The target was a gamma-glutamylcyclotransferase family protein from Synechococcales, possibly a single domain of it.

Target sequence: MAGFNSSGDSDPQLVFVYGTLKRGMANHAQLAGTPCLGTAQLQGFSLYDLGPFPMAIATGDPQHRLEGELYAVSPQLLEQLDRFEGAPRLYQRQRQRLGDGRPVWLYVGQPRQVRHVQRIDSGRWLKPPPTSAPPGPGPSPGPKR

Starting minibinder sequence: DEEEEEREIRRAIRRFLESKGVKYKSIKEDFREFMRQQGLDVEDMAREDVRARMFLKFIFLEFLEVLDELD

Modelled complex:
């Protein structure tokens, strides 16, 4: 079969980010300079505070709202985000629809992962304000994985 | 190997949680204390680089799993 195929596997897909990937948050650089397309809300998700990062859990309850930002990412960037989020082992990438019907991806956890964790009732994760004292001598992180 | 290191991490978490007692209202503070005993500051790791953040996610989720097992 001859011919060129400019199929949709190179088309950007929408990703909804609600945590540390948001503008001004610690891991925003993982979006590789992709411009923010604006803010959005999803229904059916509760948000939990794990401390330095949050986790959304699918609930199916339309009164549970999750606030976030939209990005159009290439399939390659989407794979990089999967690796960053440890999907599917740590977070799962799940398909959802925006209020206008557009499909989006987001990274969610499982209920057991937040069983003992405080819910963020607003559905909006905010960077904690900086303190006037550092948490201690600036240790170098040493990841093993 | 990586499986052995994961087992050692889980054992260290279990020892910590057993000595501390399970306290659901202080999970985040207990995790910070565990990490501090390992020479690591949770807030600094969250702001450093992607490897530190991935490791932090892994350790915290293992911490929650061991906590759930002890419950």
């Amino acid at each position: 079969m001859a011919g060129f195929n400019s199929s949709g596997d190179s088309d950007p897909q929408l990703v909804f980010v609600y945590g540390t990937l948001k503008r001004g948050m610690a891991n925003h650089a993982q979006l590789a300079g992709t411009p923010c397309l604006g803010t959005a809300q999803l229904q059916g998700f509760s948000l939990y505070d794990l401390g330095p990062f949050p986790m959304a859990i699918a609930t199916g309850d339309p009164q549970h709202r999750l606030e976030g930002e939209l990005y159009a990412v290439s399939p390659q960037l989407l794979e990089q985000l999967d690796r960053f989020e440890g999907a599917p082992r740590l977070y799962q990438r799940q398909r959802q629809r925006l209020g206008d019907g557009r499909p989006v991806w987001l990274y969610v956890g499982q209920p057991r992962q937040v069983r003992h964790v405080q819910r963020i009732d607003s559905g909006r994760w905010l960077k904690p304000p900086p303190t006037s004292a550092p948490p201690g001598p600036g240790p170098s992180p040493g990841p093993k994985r | 190997d990586e499986e052995e290191e994961e087992r050692e991490i889980r054992r260290a978490i279990r020892r910590f949680l057993e000595s501390k007692g399970v306290k659901y209202k202080s999970i985040k503070e207990d995790f910070r204390e565990f990490m501090r005993q390992q020479g690591l500051d949770v807030e600094d790791m969250a702001r450093e680089d992607v490897r530190a953040r991935m490791f932090l996610k892994f350790i915290f989720l293992e911490f929650l799993e061991v906590l759930d097992e002890l419950d």

All structures and binding outcomes here were predicted by computation, and none has been measured.

The first mutant, Glu48→Trp + Leu61→Thr + Leu64→Tyr, was predicted to destabilize binding. In the starting design, Leu61 and Leu64 of the binder's fourth helix rested against the target's Leu90 and Val117, respectively, while Glu48, in a loop, had no lasting contact. The mutant could not be placed reliably on the target. A small polar threonine or a bulky tyrosine may have suited those nonpolar contacts poorly, but no single substitution could be blamed. The starting sequence remained the working design.

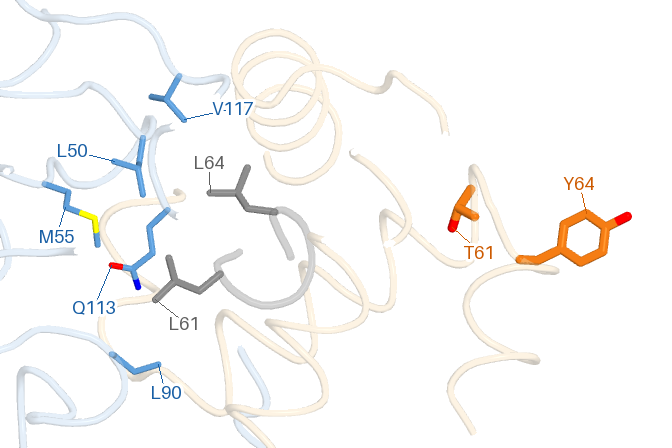
Leu64→Tyr and Leu61→Thr laid onto the earlier pose near target Leu50, Leu90 and Val117, with old side chains in gray, new ones in orange and target residues in blue. In every panel, a dashed line is a polar contact in that particular model; the discussion ignores those that don't recur across predictions.

Lys57→Leu was predicted to leave the design a poorer binder. This lysine in the fourth helix had lain against the target's Phe53 and Tyr91 and formed a salt bridge with its Glu85. Lysine can do both because it carries a positive charge at the end of a hydrocarbon chain. Leucine offered only the nonpolar part, which may explain why no dependable pose emerged. Lys57 was kept.

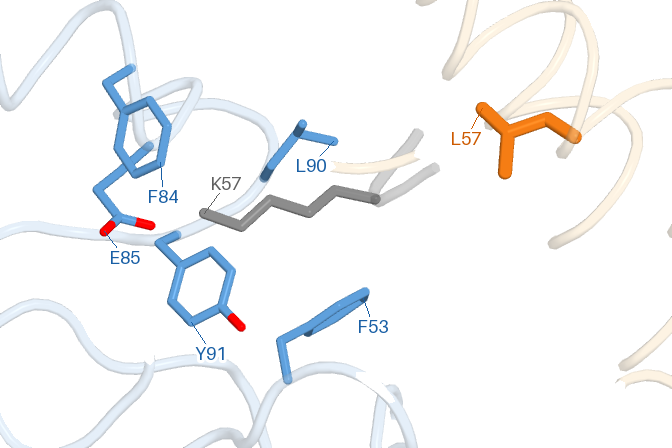
Lys57→Leu laid onto the earlier pose, with target Phe53, Glu85 and Tyr91.

The binder was next changed by Tyr24→Phe + Asp41→Glu, and the computed result was impaired binding. Both positions lay in loops, where Tyr24 had touched the target's His116 and Asp41 had no steady partner. Removing a hydroxyl and lengthening an acid by one carbon are conservative changes, yet the binding arrangement became uncertain. The contacts did not explain why, and the pair was dropped.

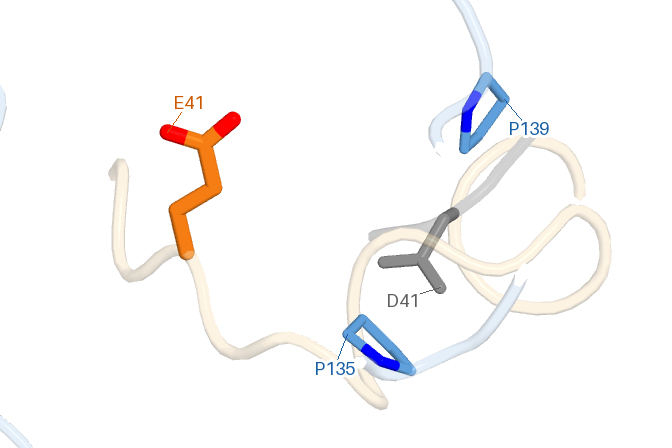
Asp41→Glu laid onto the earlier pose, with target Pro135 and Pro139.

Predicted binding strength for Tyr24→Ser was about level with that of the working design. Serine gave up the ring's contact with target His116, but the binder shifted and its Leu61 picked up a contact with target Tyr91. The aromatic ring therefore seemed dispensable, perhaps because the new position compensated for its loss. With no clear gain, Tyr24 stayed.

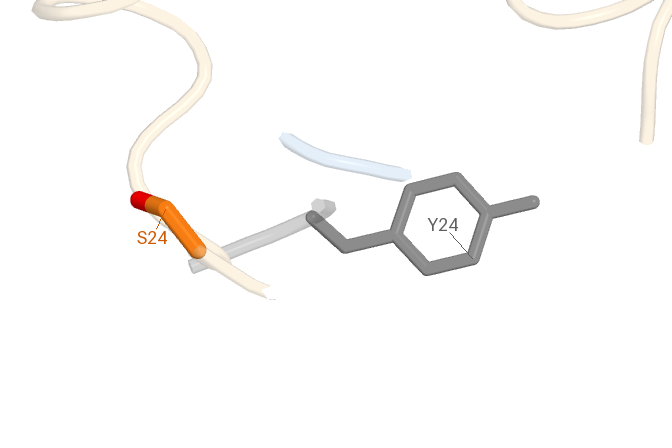
Tyr24→Ser, with the old binder laid onto the new pose and no target residue near enough to be drawn.

With Leu56→Gln, modelled binding went down. Leu56, in the fourth helix, had sat against Pro52 in a target loop, and the mutant had no well-defined pose. A proline ring presents a nonpolar surface, so a glutamine amide there would probably shed water without finding a hydrogen-bond partner in return. The leucine was retained.

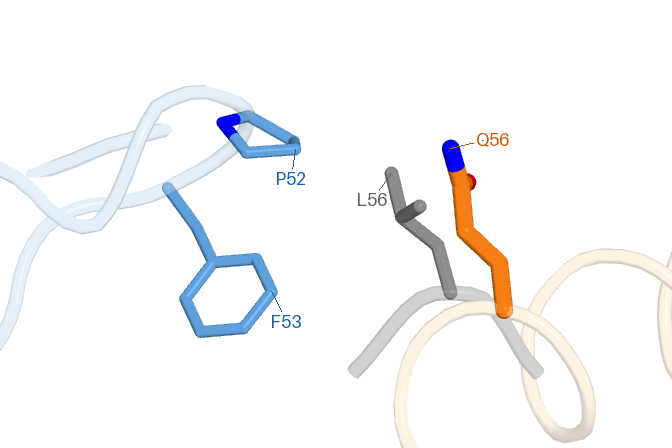
Leu56→Gln beside target Pro52 and Phe53.

Arg53→Gln was computed to be roughly neutral for binding. The arginine, also in the fourth helix, had leaned on the target's Asn27 and Phe84 without forming a salt bridge, so its charge may have mattered little. That reading was tentative, because the mutant's placement on the target was unreliable. The working design did not change.

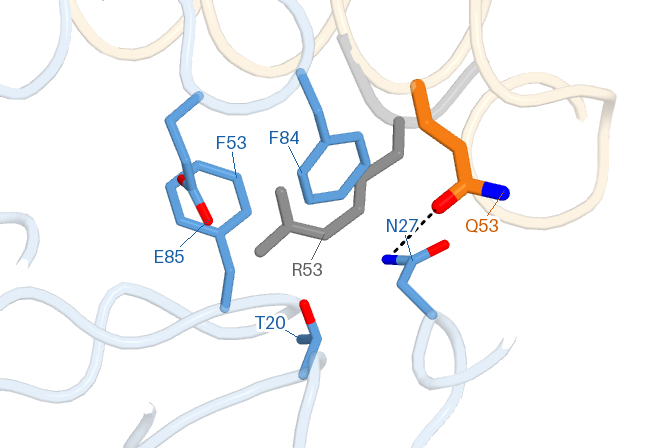
Arg53→Gln among target residues including Asn27 and Phe84.

The substitution Ala46→Leu was predicted to stabilize binding. Alanine, in the third helix, had only grazed the target's Ala26 and Pro52, whereas the longer leucine packed against Pro52. The binder also shifted: its Leu61 gained contacts with target Phe53 and Tyr91, while its Arg53 left target Asn27 and its Leu64 left target Val117. Better nonpolar cover of the proline was a plausible source of the gain, although the repositioning may have contributed. This mutant became the working design.

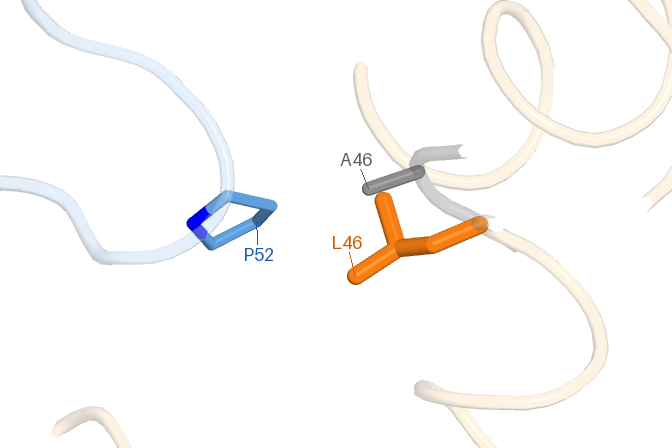
Ala46→Leu next to target Pro52.

Against that design, Leu67→Glu was predicted to give a much poorer binder. Leu67, near the end of the fourth helix, had rested on the target's His116, and with glutamate no trustworthy pose was found. Although the neighboring target residue, Arg115, is positively charged, this spot apparently needed a hydrophobic side chain against the histidine ring more than another acid. The substitution was discarded.

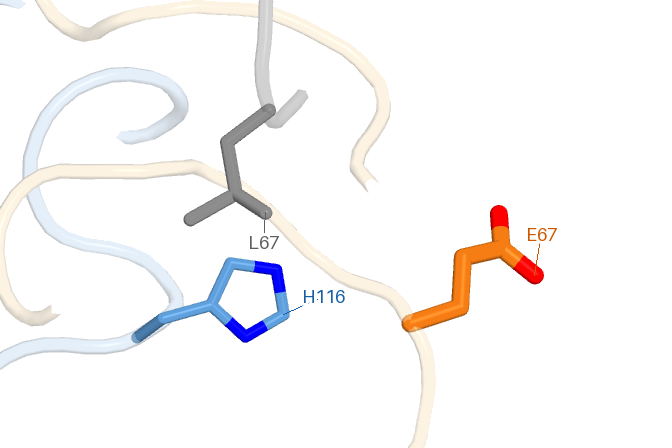
Leu67→Glu laid onto the earlier pose, with target His116.

The pair Phe60→Lys + Asp68→Glu brought a severe impairment of computed binding. In the fourth helix, Phe60 had packed against the target's Leu50 and Phe53, while Asp68 had touched its Arg112 and formed a salt bridge with its Arg115. The mutant's position could not be established. Putting a charge against two hydrophobic residues seemed the likelier problem, since glutamate preserved the charge at 68, but the two effects were not separated. Neither substitution was kept.

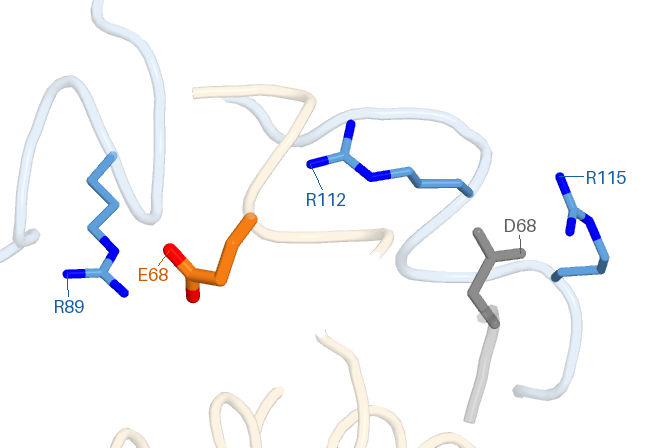
Asp68→Glu laid onto the earlier pose, with target Arg89, Arg112 and Arg115.

Binding strength for Phe60→Met was predicted to be far higher than for the working design. Methionine kept the contacts with target Leu50 and Phe53, and the binder's Leu64 regained its contact with target Val117. Because methionine is hydrophobic but slimmer and more flexible than phenylalanine, it may have let the helix settle more comfortably on this patch. Met60 joined Leu46 in the working design.

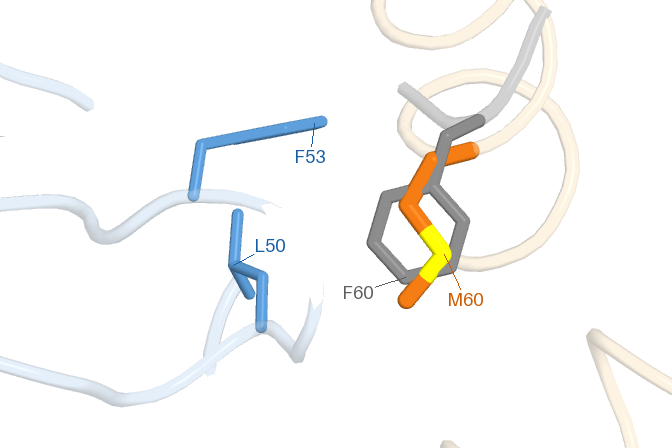
Phe60→Met against target Leu50 and Phe53.

With Ser26→Pro + Leu67→Ile, expected binding fell sharply. Ser26, in the loop before the binder's second helix, had no persistent target contact, while Leu67 had lain against target His116. The model gave no clear placement for the mutant. Proline restricts the backbone, and isoleucine branches closer to the backbone than leucine does, so either could have disturbed the fit. Both were set aside.

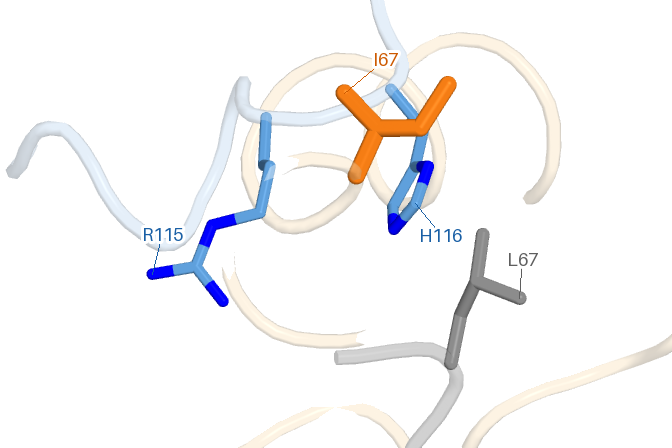
Leu67→Ile laid onto the earlier pose, with target Arg115 and His116.

Val42→Ala was computed to be strongly unfavorable for binding, and it yielded no reliable pose. By this stage Val42, in the third helix, only brushed the target's Pro52, so its direct contact hardly accounted for a loss of this size. The valine may have supported the binder's own packing around the proline. It stayed in place.

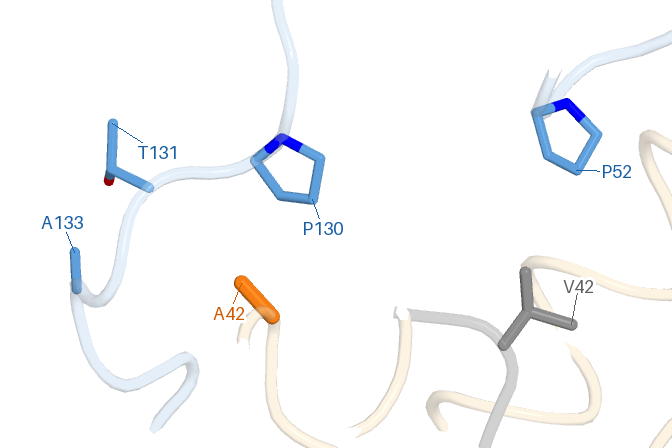
Val42→Ala laid onto the earlier pose, with target Pro52, Pro130, Thr131 and Ala133.

Ile27→Val + Leu61→Ala was predicted to be strongly stabilizing for binding. In the second helix, Ile27 had simply packed on target His116. Valine touched both His116 and Val117, and its backbone formed a hydrogen bond with that of His116. In the fourth helix, Leu61 had contacted the target's Met55, Leu90 and Tyr91, whereas alanine sat against Arg89 and Leu90.

Nearby binder residues adjusted too. Lys57 exchanged packing on target Tyr91 for packing on Phe84 and Glu85, and Met60 reached target Pro52, while Phe58 lost target Leu90 and Leu64 lost target Val117. The smaller side chains may have allowed a closer approach, which a bond between backbones requires, though neither was tested alone. Both entered the working design.

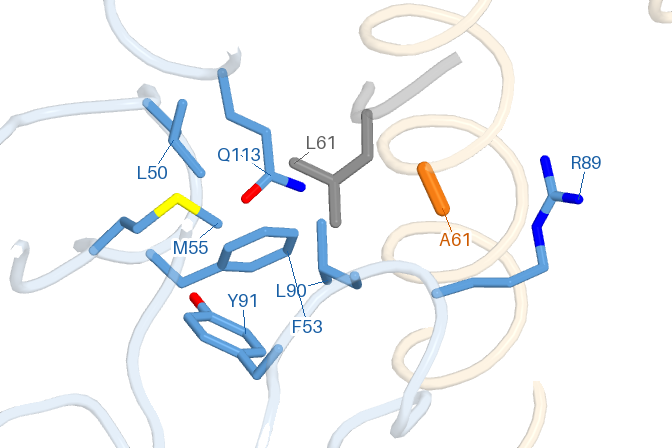
Leu61→Ala among target residues including Met55, Arg89, Leu90 and Tyr91.

Ser26→Pro + Lys28→Ser was predicted to leave a far poorer binder. Ser26 had made only glancing contact with target His116. Lys28, in the second helix, had lain along the target's Asp49, Leu50 and Gly51 and formed a salt bridge with Asp49, although it also came near the like-charged target Lys127. Serine could supply neither that reach nor that charge, but the proline might equally have been responsible, and the mutant's pose was too uncertain to tell. The pair was rejected.

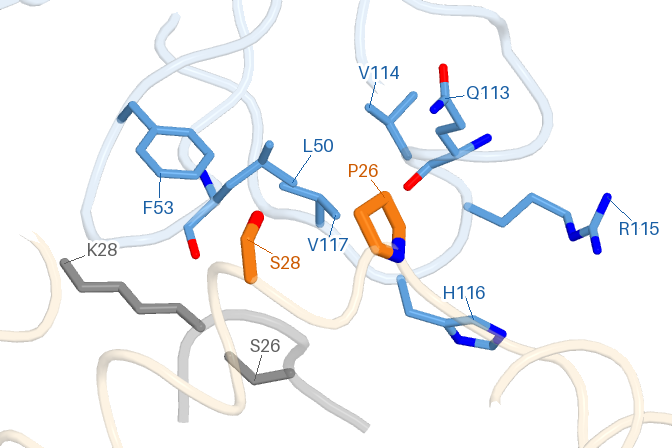
Lys28→Ser and Ser26→Pro laid onto the earlier pose, with target residues including Leu50, His116 and Val117.

When the binder was changed by Ser26→Pro alone, the predicted result was a large impairment. Proline made no steady contact in place of serine's light touch on target His116. The binder moved, and packing was lost between its Lys28 and target Leu50 and between its Lys57 and target Glu85. In this sequence, a stiffer loop seemed to misalign contacts elsewhere. Since proline sufficed for a large loss, the previous mutant said little about Lys28. Ser26 remained.

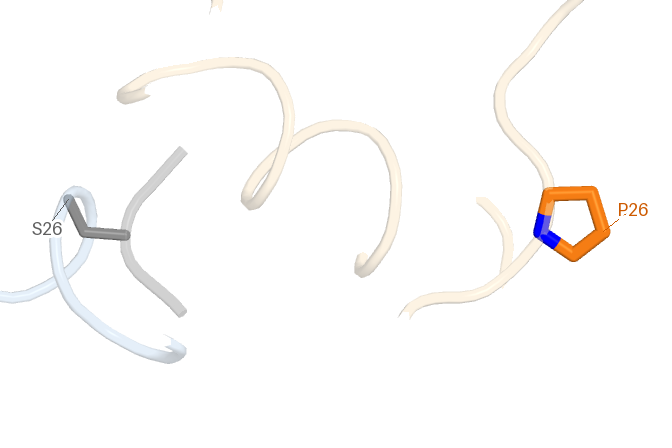
Ser26→Pro, with the old binder laid onto the new pose and no target residue within drawing range.

Modelled binding strength for Ser26→Pro + Arg53→Val + Glu62→Leu was higher than for the working design. This time Pro26 packed against the target's Gln118. In the fourth helix, Val53 traded arginine's hydrogen bond to target Asn27 for packing on target Phe84, and Leu62 gave up a salt bridge with target Arg89, which it merely skimmed. The binder's Met54 gained a contact with target Arg83, while its Lys28 lost packing on target Asp49 and Leu50.

Nonpolar valine was a reasonable partner for the phenylalanine ring, but the gain could not be assigned to one substitution. The proline's effect evidently depended on its companions, which may have seated the binder so that the loop could reach Gln118. All three were carried forward.

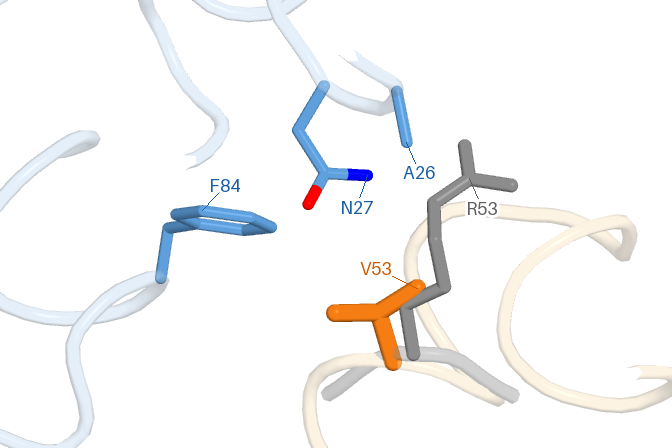
Arg53→Val with target Ala26, Asn27 and Phe84.

With Pro26→Phe + Asp68→Thr, predicted binding dropped steeply. Pro26 had rested on target Gln118, and Asp68 had formed salt bridges with the target's Arg112 and Arg115. No convincing pose was obtained. Neutral threonine could not pair with the arginines in the same way, and phenylalanine made the loop residue bulkier and less constrained, so either might have caused the loss. The working design was left as it was.

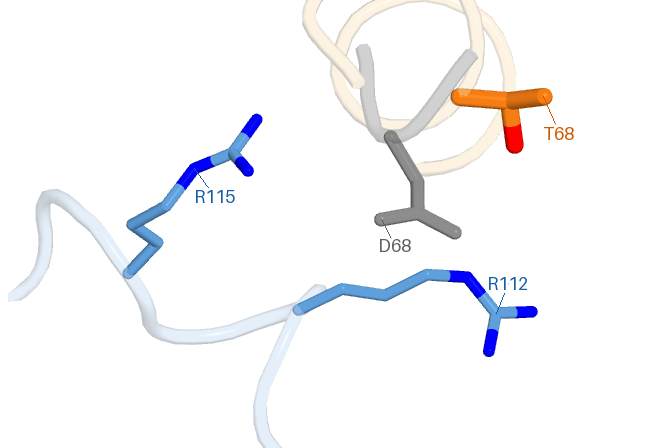
Asp68→Thr beside target Arg112 and Arg115.

The best design overall therefore carried Ser26→Pro + Ile27→Val + Ala46→Leu + Arg53→Val + Phe60→Met + Leu61→Ala + Glu62→Leu. It was predicted to bind far better than the starting design, and its interface was modelled with confidence.

Final sequence: DEEEEEREIRRAIRRFLESKGVKYKPVKEDFREFMRQQGLDVEDMLREDVRAVMFLKFIMALFLEVLDELD

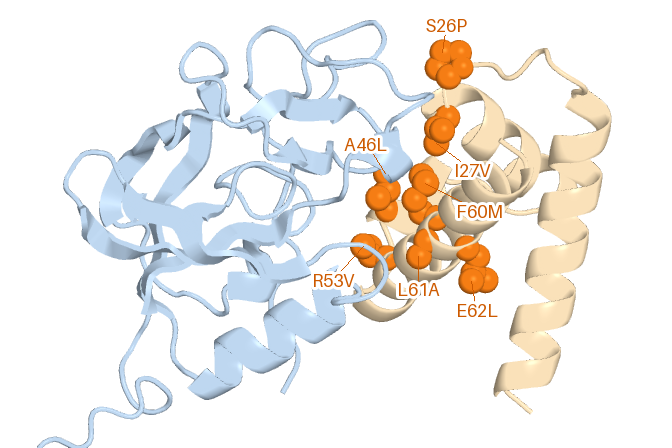
The whole final complex, with the target in pale blue, the binder in pale orange and side chains that differ from the start as orange spheres.

For this target, the predictions favored well-fitted nonpolar side chains over the loop from Leu50 to Phe53. The binder supplied them with Val42, Leu46, Leu56 and Met60, the last clearly preferred to phenylalanine. They also favored Lys57, able to pack on target Phe53 and Phe84 while pairing with target Glu85, and Leu67 against target His116. Small side chains at binder positions 27 and 61 were favored as a pair, with Val27 bonding through its backbone to target His116 and Ala61 sitting against target Arg89 and Leu90.

Around that core, the final model placed the binder's Val50, Val53 and Met54 on target Phe84 and matched opposite charges: binder Lys28 with target Asp49, binder Glu6 and Glu65 with target Arg89, and binder Asp68 and Asp71 with target Arg115, Asp68 also reaching Arg112. None of these positions was shown to be essential by a single substitution. The predictions argued against glutamine at 56, glutamate at 67, leucine at 57 and alanine at 42 and, less certainly, against a charge at 60 or the loss of one at 68. They favored proline at 26 only in the company of Val53 and Leu62.